Scientist: The target is a bacterial Smr domain-containing protein: MSFSEGDAVTVIKLKKEGVIQKALRGGGYRVAINQLCITCKEDELKASTAVQSGAHRQKRGVKKLASAQVKEIDLHGQSVEKAKELVLEFINQGVLSGETRLHIIHGHGSGKVKTGVHSLLSTLDVAKRFEISRTNSGVTVVYL

The starting nanobody, numbered sequentially along its chain, is: EVQLVESGGGLVQAGGSLRLSCVASGITVSDSSLAWYRQPPGNERDWVATIKPESIFYADSVKGRFTVSRDNAKNTLYLQMNSLEPEDTATYYCWDYKNEIWGQGTLVTVSS

Colleague: All structures and changes in binding here are predictions, not measurements.

Scientist: Up, down or flat: predicted binding after E54W in the binder's CDR2?

Colleague: Up. Glu54 forms a salt bridge with the target's Lys22, whereas Trp54 lies against Lys22, Leu24, Arg30 and Asp125. Broad coverage apparently outweighs the charge pair. The binder's Lys52 also gains a backbone hydrogen bond, though its Asp31 loses one. This mutant becomes the template, the design that further replacements build on and are compared with.

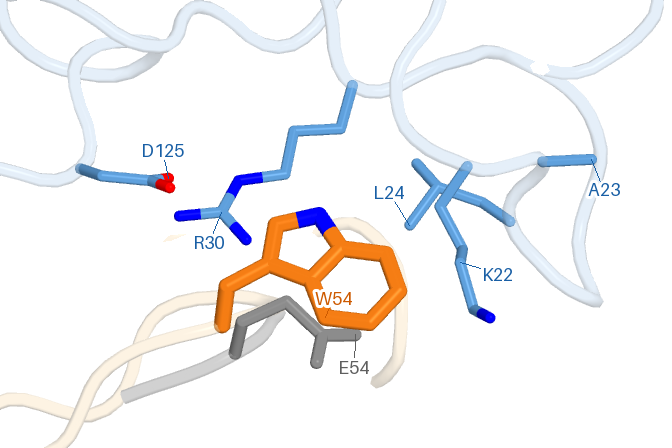
E54W near target Lys22, Leu24, Arg30 and Asp125, with the old side chain gray, the new one orange and target residues blue. In every panel, a dashed line is a polar contact in that particular model; a bond that most other predictions lack is treated as absent in the text.

Scientist: Does K98H in CDR3 strengthen predicted binding?

Colleague: No, it gets much weaker. Histidine removes a like-charge pairing with the target's Lys41 and hydrogen-bonds to its Ser122, while the binder's Ser33 loses its packing there. These contacts don't readily explain so large a drop.

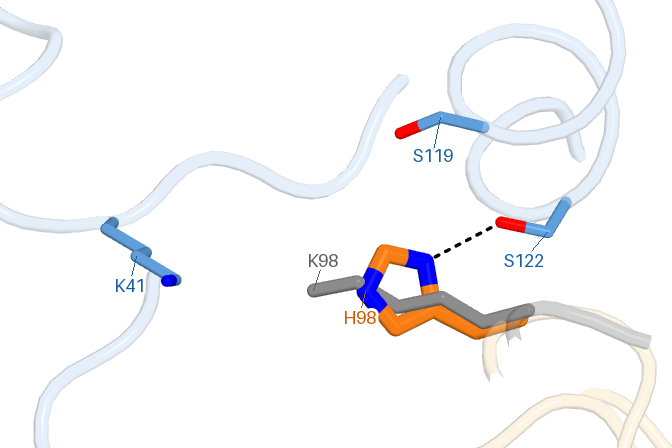
K98H with target Lys41, Ser119 and Ser122.

Scientist: How would binding shift with S30E and D31S in CDR1, plus I56T in CDR2?

Colleague: It would probably strengthen. Ser30 only grazes the target's Gly26, but the longer Glu30 rests on Leu24 and hydrogen-bonds to the backbone of Arg25 and Gly26. Ser31 largely gives up Asp31's packing on target Leu24 and Gly26, and position 56 makes no lasting contact either way. This mutant can't apportion the credit, and all three replacements enter the template.

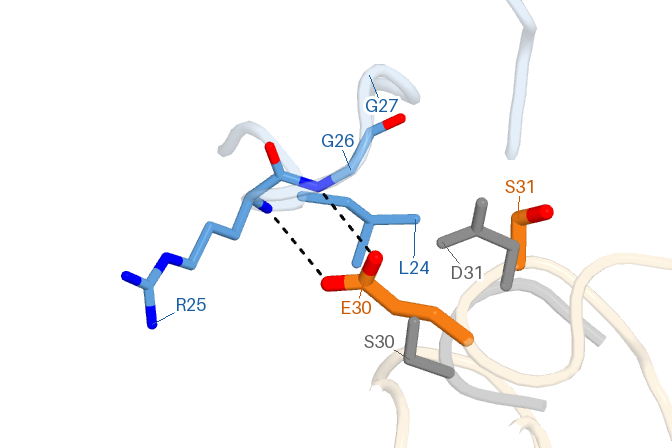
S30E and D31S with target Leu24, Arg25 and Gly26.

Scientist: Are S31D, W54R and S55G together harmful or helpful?

Colleague: Very harmful, by prediction. Asp31 regains the target's Gly26, but Arg54 trades tryptophan's broad contact for a place beside the target's Arg30, also positive. Gly55 loses serine's hydrogen bond to the target's Asp125 backbone. Repulsion and lost packing are plausible causes, though neither is isolated.

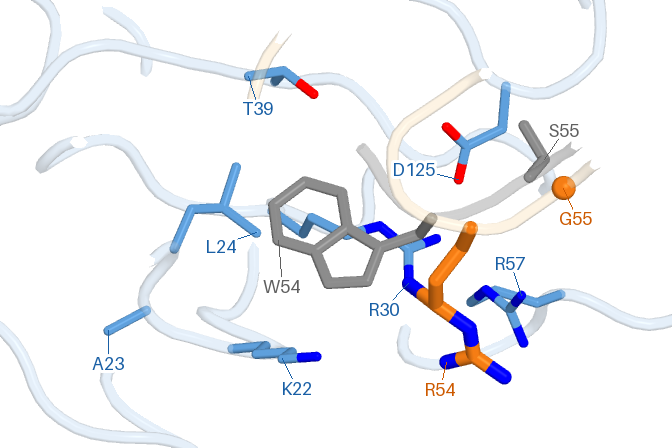
W54R and S55G with target Leu24, Arg30 and Asp125.

Scientist: And W54M alone: up, down or flat?

Colleague: Sharply down in the prediction. Methionine keeps the target's Lys22 and Arg30 but misses Leu24, Tyr29 and Thr39. A slim hydrophobic chain seems unable to cover this patch as the double ring does.

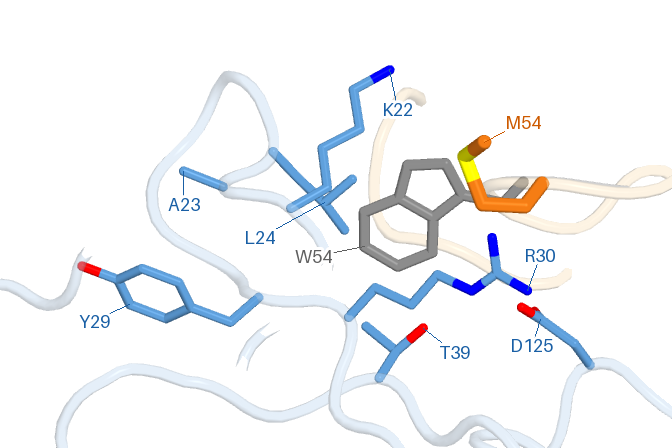
W54M with target Lys22, Leu24, Arg30 and Thr39.

Scientist: Does Y97K in CDR3 strengthen binding?

Colleague: No, predicted binding is far weaker. Tyr97 sits against the target's Arg129 and Phe130, while the lysine mutant can't be placed reliably. Losing the ring and bringing a positive charge near arginine could both hurt.

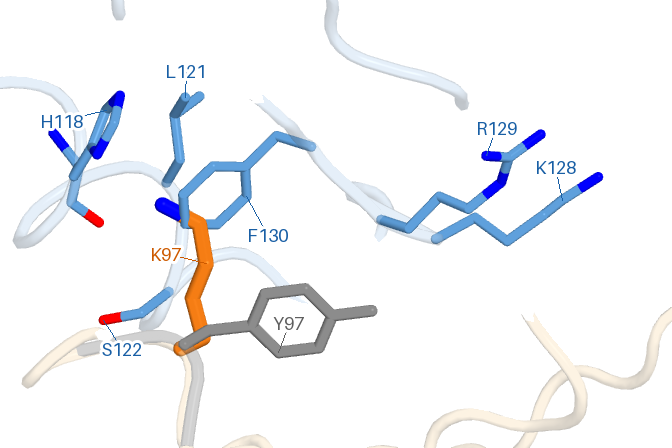
Y97K, overlaid on the template's pose, with target Arg129 and Phe130.

Scientist: How would binding shift with F57Y in CDR2?

Colleague: It would probably not shift. Both rings lean on the target's Lys128. Tyrosine adds a hydrogen bond to the target's Asp125 backbone, perhaps merely replacing one with water. The template keeps Phe57.

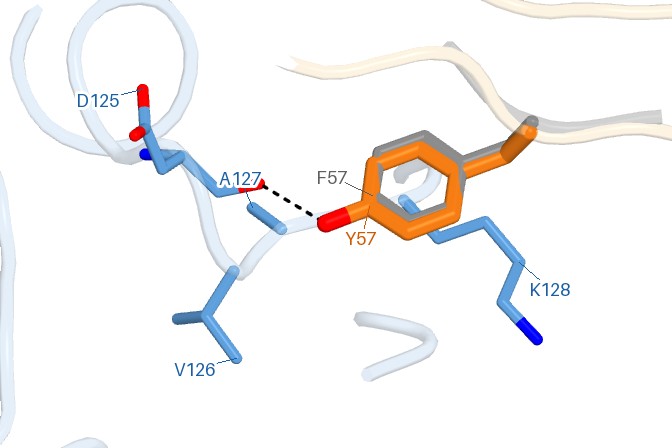
F57Y with target Asp125 and Lys128.

Scientist: Is T50D, also in CDR2, harmful or helpful?

Colleague: It is predicted to be very harmful. Thr50 packs against the target's Lys128 and hydrogen-bonds to its backbone. Aspartate hardly reaches Lys128 or Arg129, despite their opposite charge, and the binder's Lys52 loses bonds to the target's Ser122 and Leu124 backbone. Fit seems to matter more than charge here.

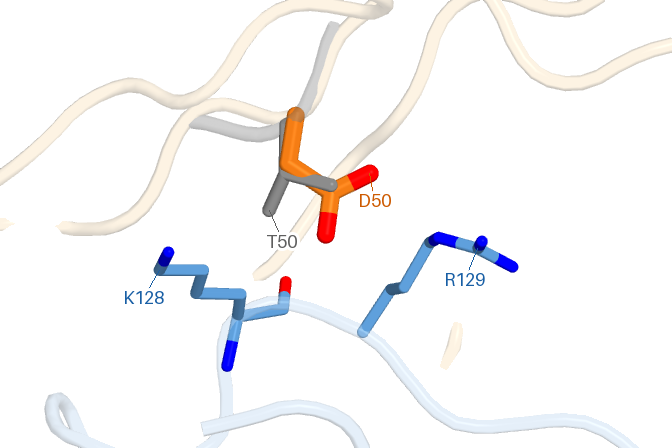
T50D with target Lys128 and Arg129.

Scientist: Up, down or flat with T50V, F57H and Y97W together?

Colleague: Far down, as modelled. Val50 still touches the target's Lys128 but lacks the hydroxyl to bond with its backbone. His57 keeps Lys128 and adds a bond to the Asp125 backbone, and Trp97 retains tyrosine's partners. Position 50's lost bond is a suspect, but any of the three could be responsible.

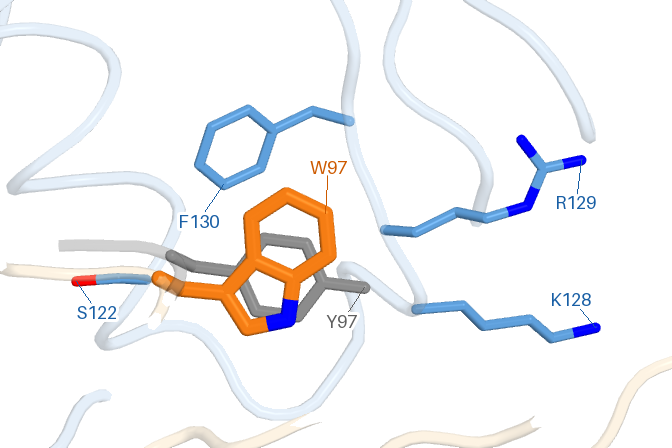
Y97W with target Arg129 and Phe130.

Scientist: Does Y97Q strengthen binding?

Colleague: No, it is expected to weaken greatly. The binder adopts another pose, with Gln97 touching the target's Thr123 and bonding to its backbone. A polar amide may be a poor substitute for a ring against the target's Phe130.

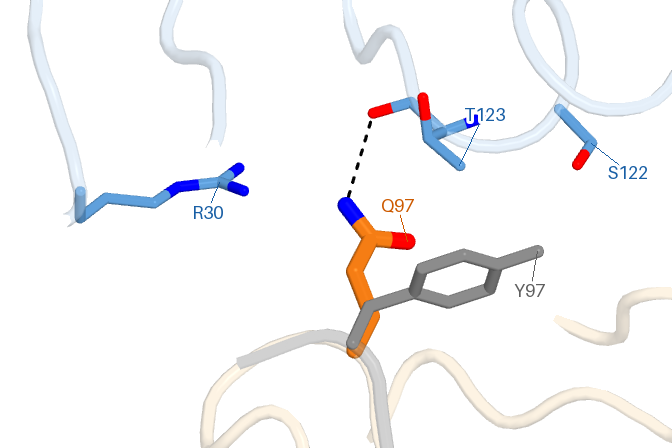
Y97Q with target Ser122 and Thr123, the old binder overlaid on the new pose.

Scientist: How would binding shift with T50W?

Colleague: It would likely weaken a great deal, and no dependable pose emerges. Tryptophan may be too bulky for the spot where threonine meets the target's Lys128 backbone.

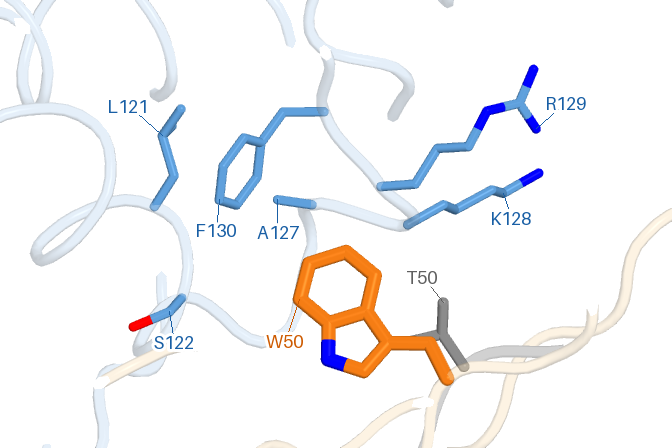
T50W with target Ala127, Lys128 and Arg129.

Scientist: Is W54Y harmful or helpful?

Colleague: Very harmful in the model. Tyrosine loses tryptophan's packing and only brushes the target's Thr39 and Asp125. The pose shifts, and the binder's Glu30 lets go of target Leu24, Arg25 and Gly26. Being aromatic is apparently not enough.

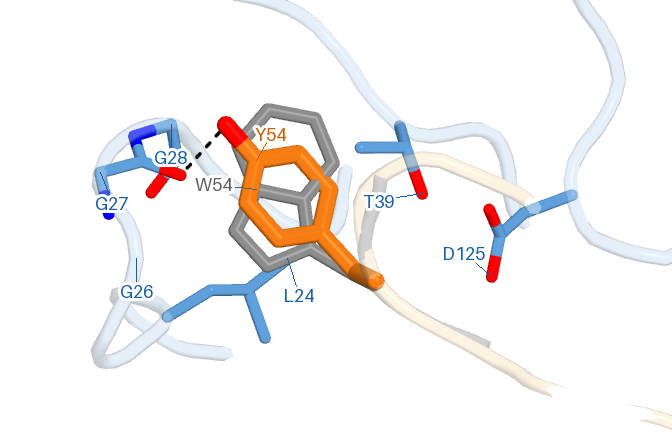
W54Y with target Leu24, Thr39 and Asp125, the old binder overlaid on the new pose.

Scientist: Up, down or flat after Y97M?

Colleague: Up, by prediction. Methionine gives up the target's Arg129, keeps Phe130 and adds Ser122. The binder's Trp95 now meets Phe130 too, and its Ser33 and Lys52 gain hydrogen bonds to the backbone of target Ser122 and Leu121, respectively. A flexible nonpolar chain may let these neighbors settle closer. Met97 joins the template.

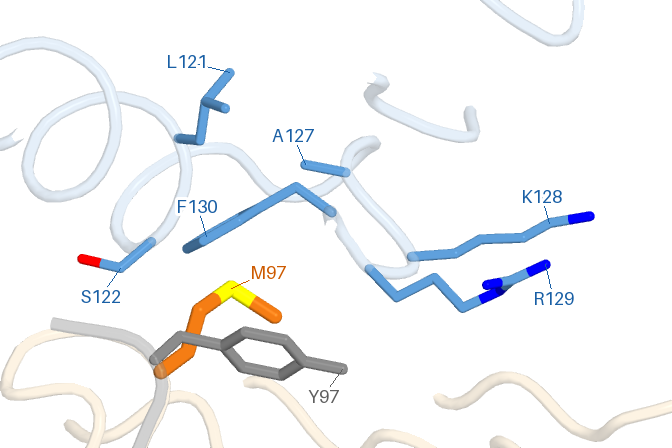
Y97M with target Leu121, Ser122 and Phe130.

Scientist: Does S33D in CDR1 strengthen binding?

Colleague: No, computed binding is much weaker, with no trustworthy pose. Ser33 nestles against the target's Ser122 and bonds to its backbone. Aspartate is larger and cannot donate a side-chain hydrogen bond, either of which might matter.

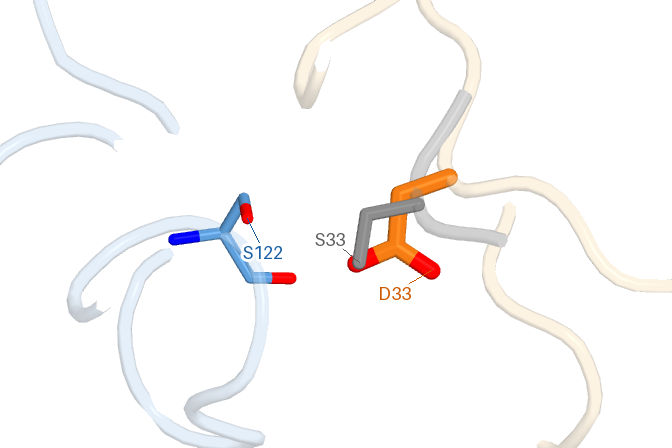
S33D with target Ser122.

Scientist: How would binding shift with K52E, P53Y and S55G in CDR2?

Colleague: It would likely weaken sharply, and the pose becomes uncertain. In the template, Lys52 bonds to the backbone of target Leu121, Ser122, Leu124 and Ala127, Pro53 rests on Leu24, and Ser55 bonds to the Asp125 backbone. Glutamate can't donate to backbone carbonyls as lysine can, but the other replacements may also contribute.

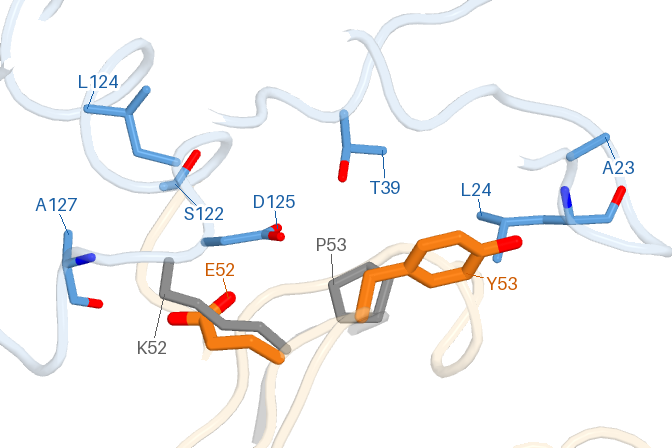
K52E and P53Y, overlaid on the template's pose, with target Leu24, Ser122, Leu124 and Ala127.

Scientist: Is M97N harmful or helpful?

Colleague: The prediction is strongly harmful. Asparagine leaves the target's Ser122 and Phe130 for Thr123, in a different pose. This echoes glutamine and suggests the site prefers nonpolar surface.

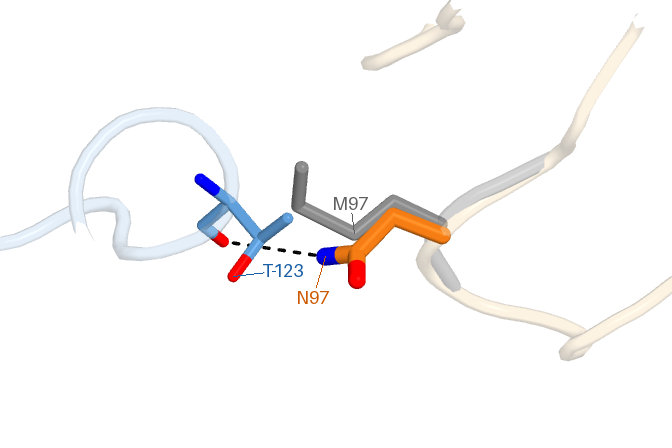
M97N with target Thr123, the old binder overlaid on the new pose.

Scientist: Up, down or flat with E30S?

Colleague: Predicted binding goes far down. Serine keeps none of glutamate's contacts with the target's Leu24, Arg25 and Gly26, probably for lack of reach. This single reversal supports a real contribution from Glu30 in the template.

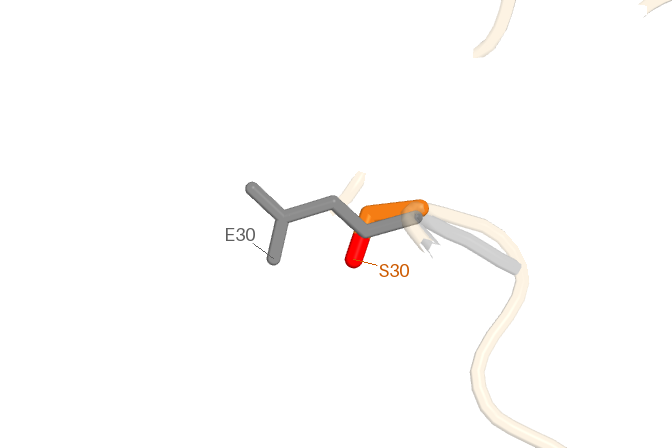
E30S, with the old binder overlaid on the new pose and no target residue near enough to draw.

Scientist: Does W54T strengthen binding?

Colleague: No, it is predicted to be far weaker. Threonine hydrogen-bonds to the target's Arg30 and Asp125 but loses Lys22, Ala23 and Leu24. The binder's Glu30 gains a salt bridge to target Arg25 while slipping off Leu24. New polar contacts apparently don't repay the lost packing.

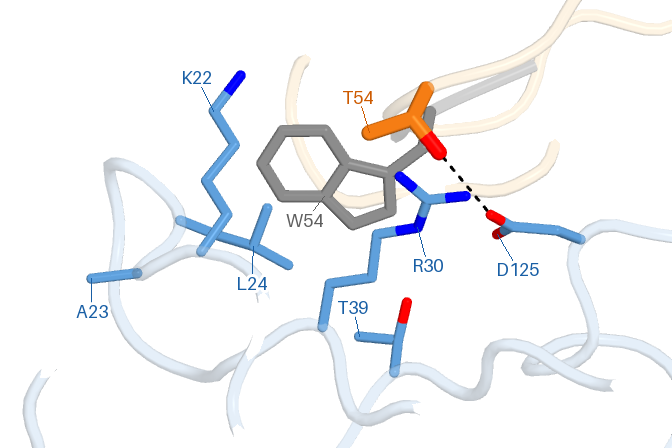
W54T with target Lys22, Leu24, Arg30 and Asp125.

Scientist: Which design comes out best overall?

Colleague: The one carrying S30E, D31S, E54W, I56T and Y97M, with a confidently modelled interface and far better predicted binding than the start. Its sequence is: EVQLVESGGGLVQAGGSLRLSCVASGITVESSSLAWYRQPPGNERDWVATIKPWSTFYADSVKGRFTVSRDNAKNTLYLQMNSLEPEDTATYYCWDMKNEIWGQGTLVTVSS

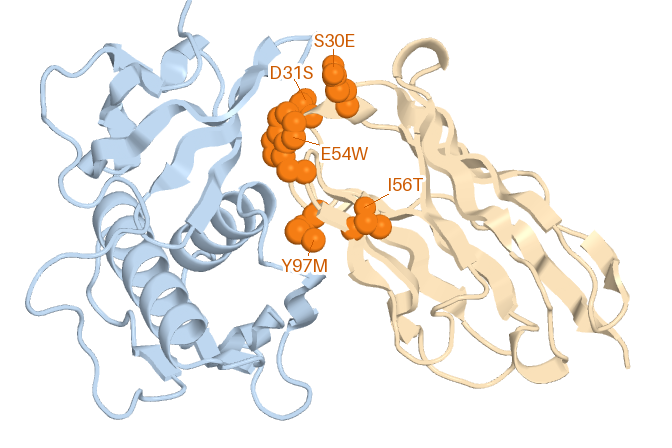
The final complex, with the target pale blue, the binder pale orange and side chains that differ from the start as orange spheres.

Scientist: So what does this target want from a binder?

Colleague: The predictions favor packing combined with hydrogen bonds to the target's backbone. For packing, they favor tryptophan at binder position 54, spread over target Lys22, Leu24 and Arg30, and flexible, nonpolar methionine at 97, against target Ser122 and Phe130. Phenylalanine and tyrosine serve about equally at 57.

For backbone bonds, they favor the binder's long Glu30 at target Arg25 and Gly26, and its small hydroxyl-bearing Ser33 and Thr50 at target Ser122 and Lys128. The binder's Lys52 and Ser55 also bond to the backbone, though neither is varied alone. Lysine is favored over histidine at 98, for unclear reasons.

They argue against smaller side chains at 54, serine at 30, aspartate at 33 or 50, bulk at 50, and lysine or amides at 97. An extra hydrogen bond or a nearby opposite charge is no assurance of better predicted binding, especially when it costs packing.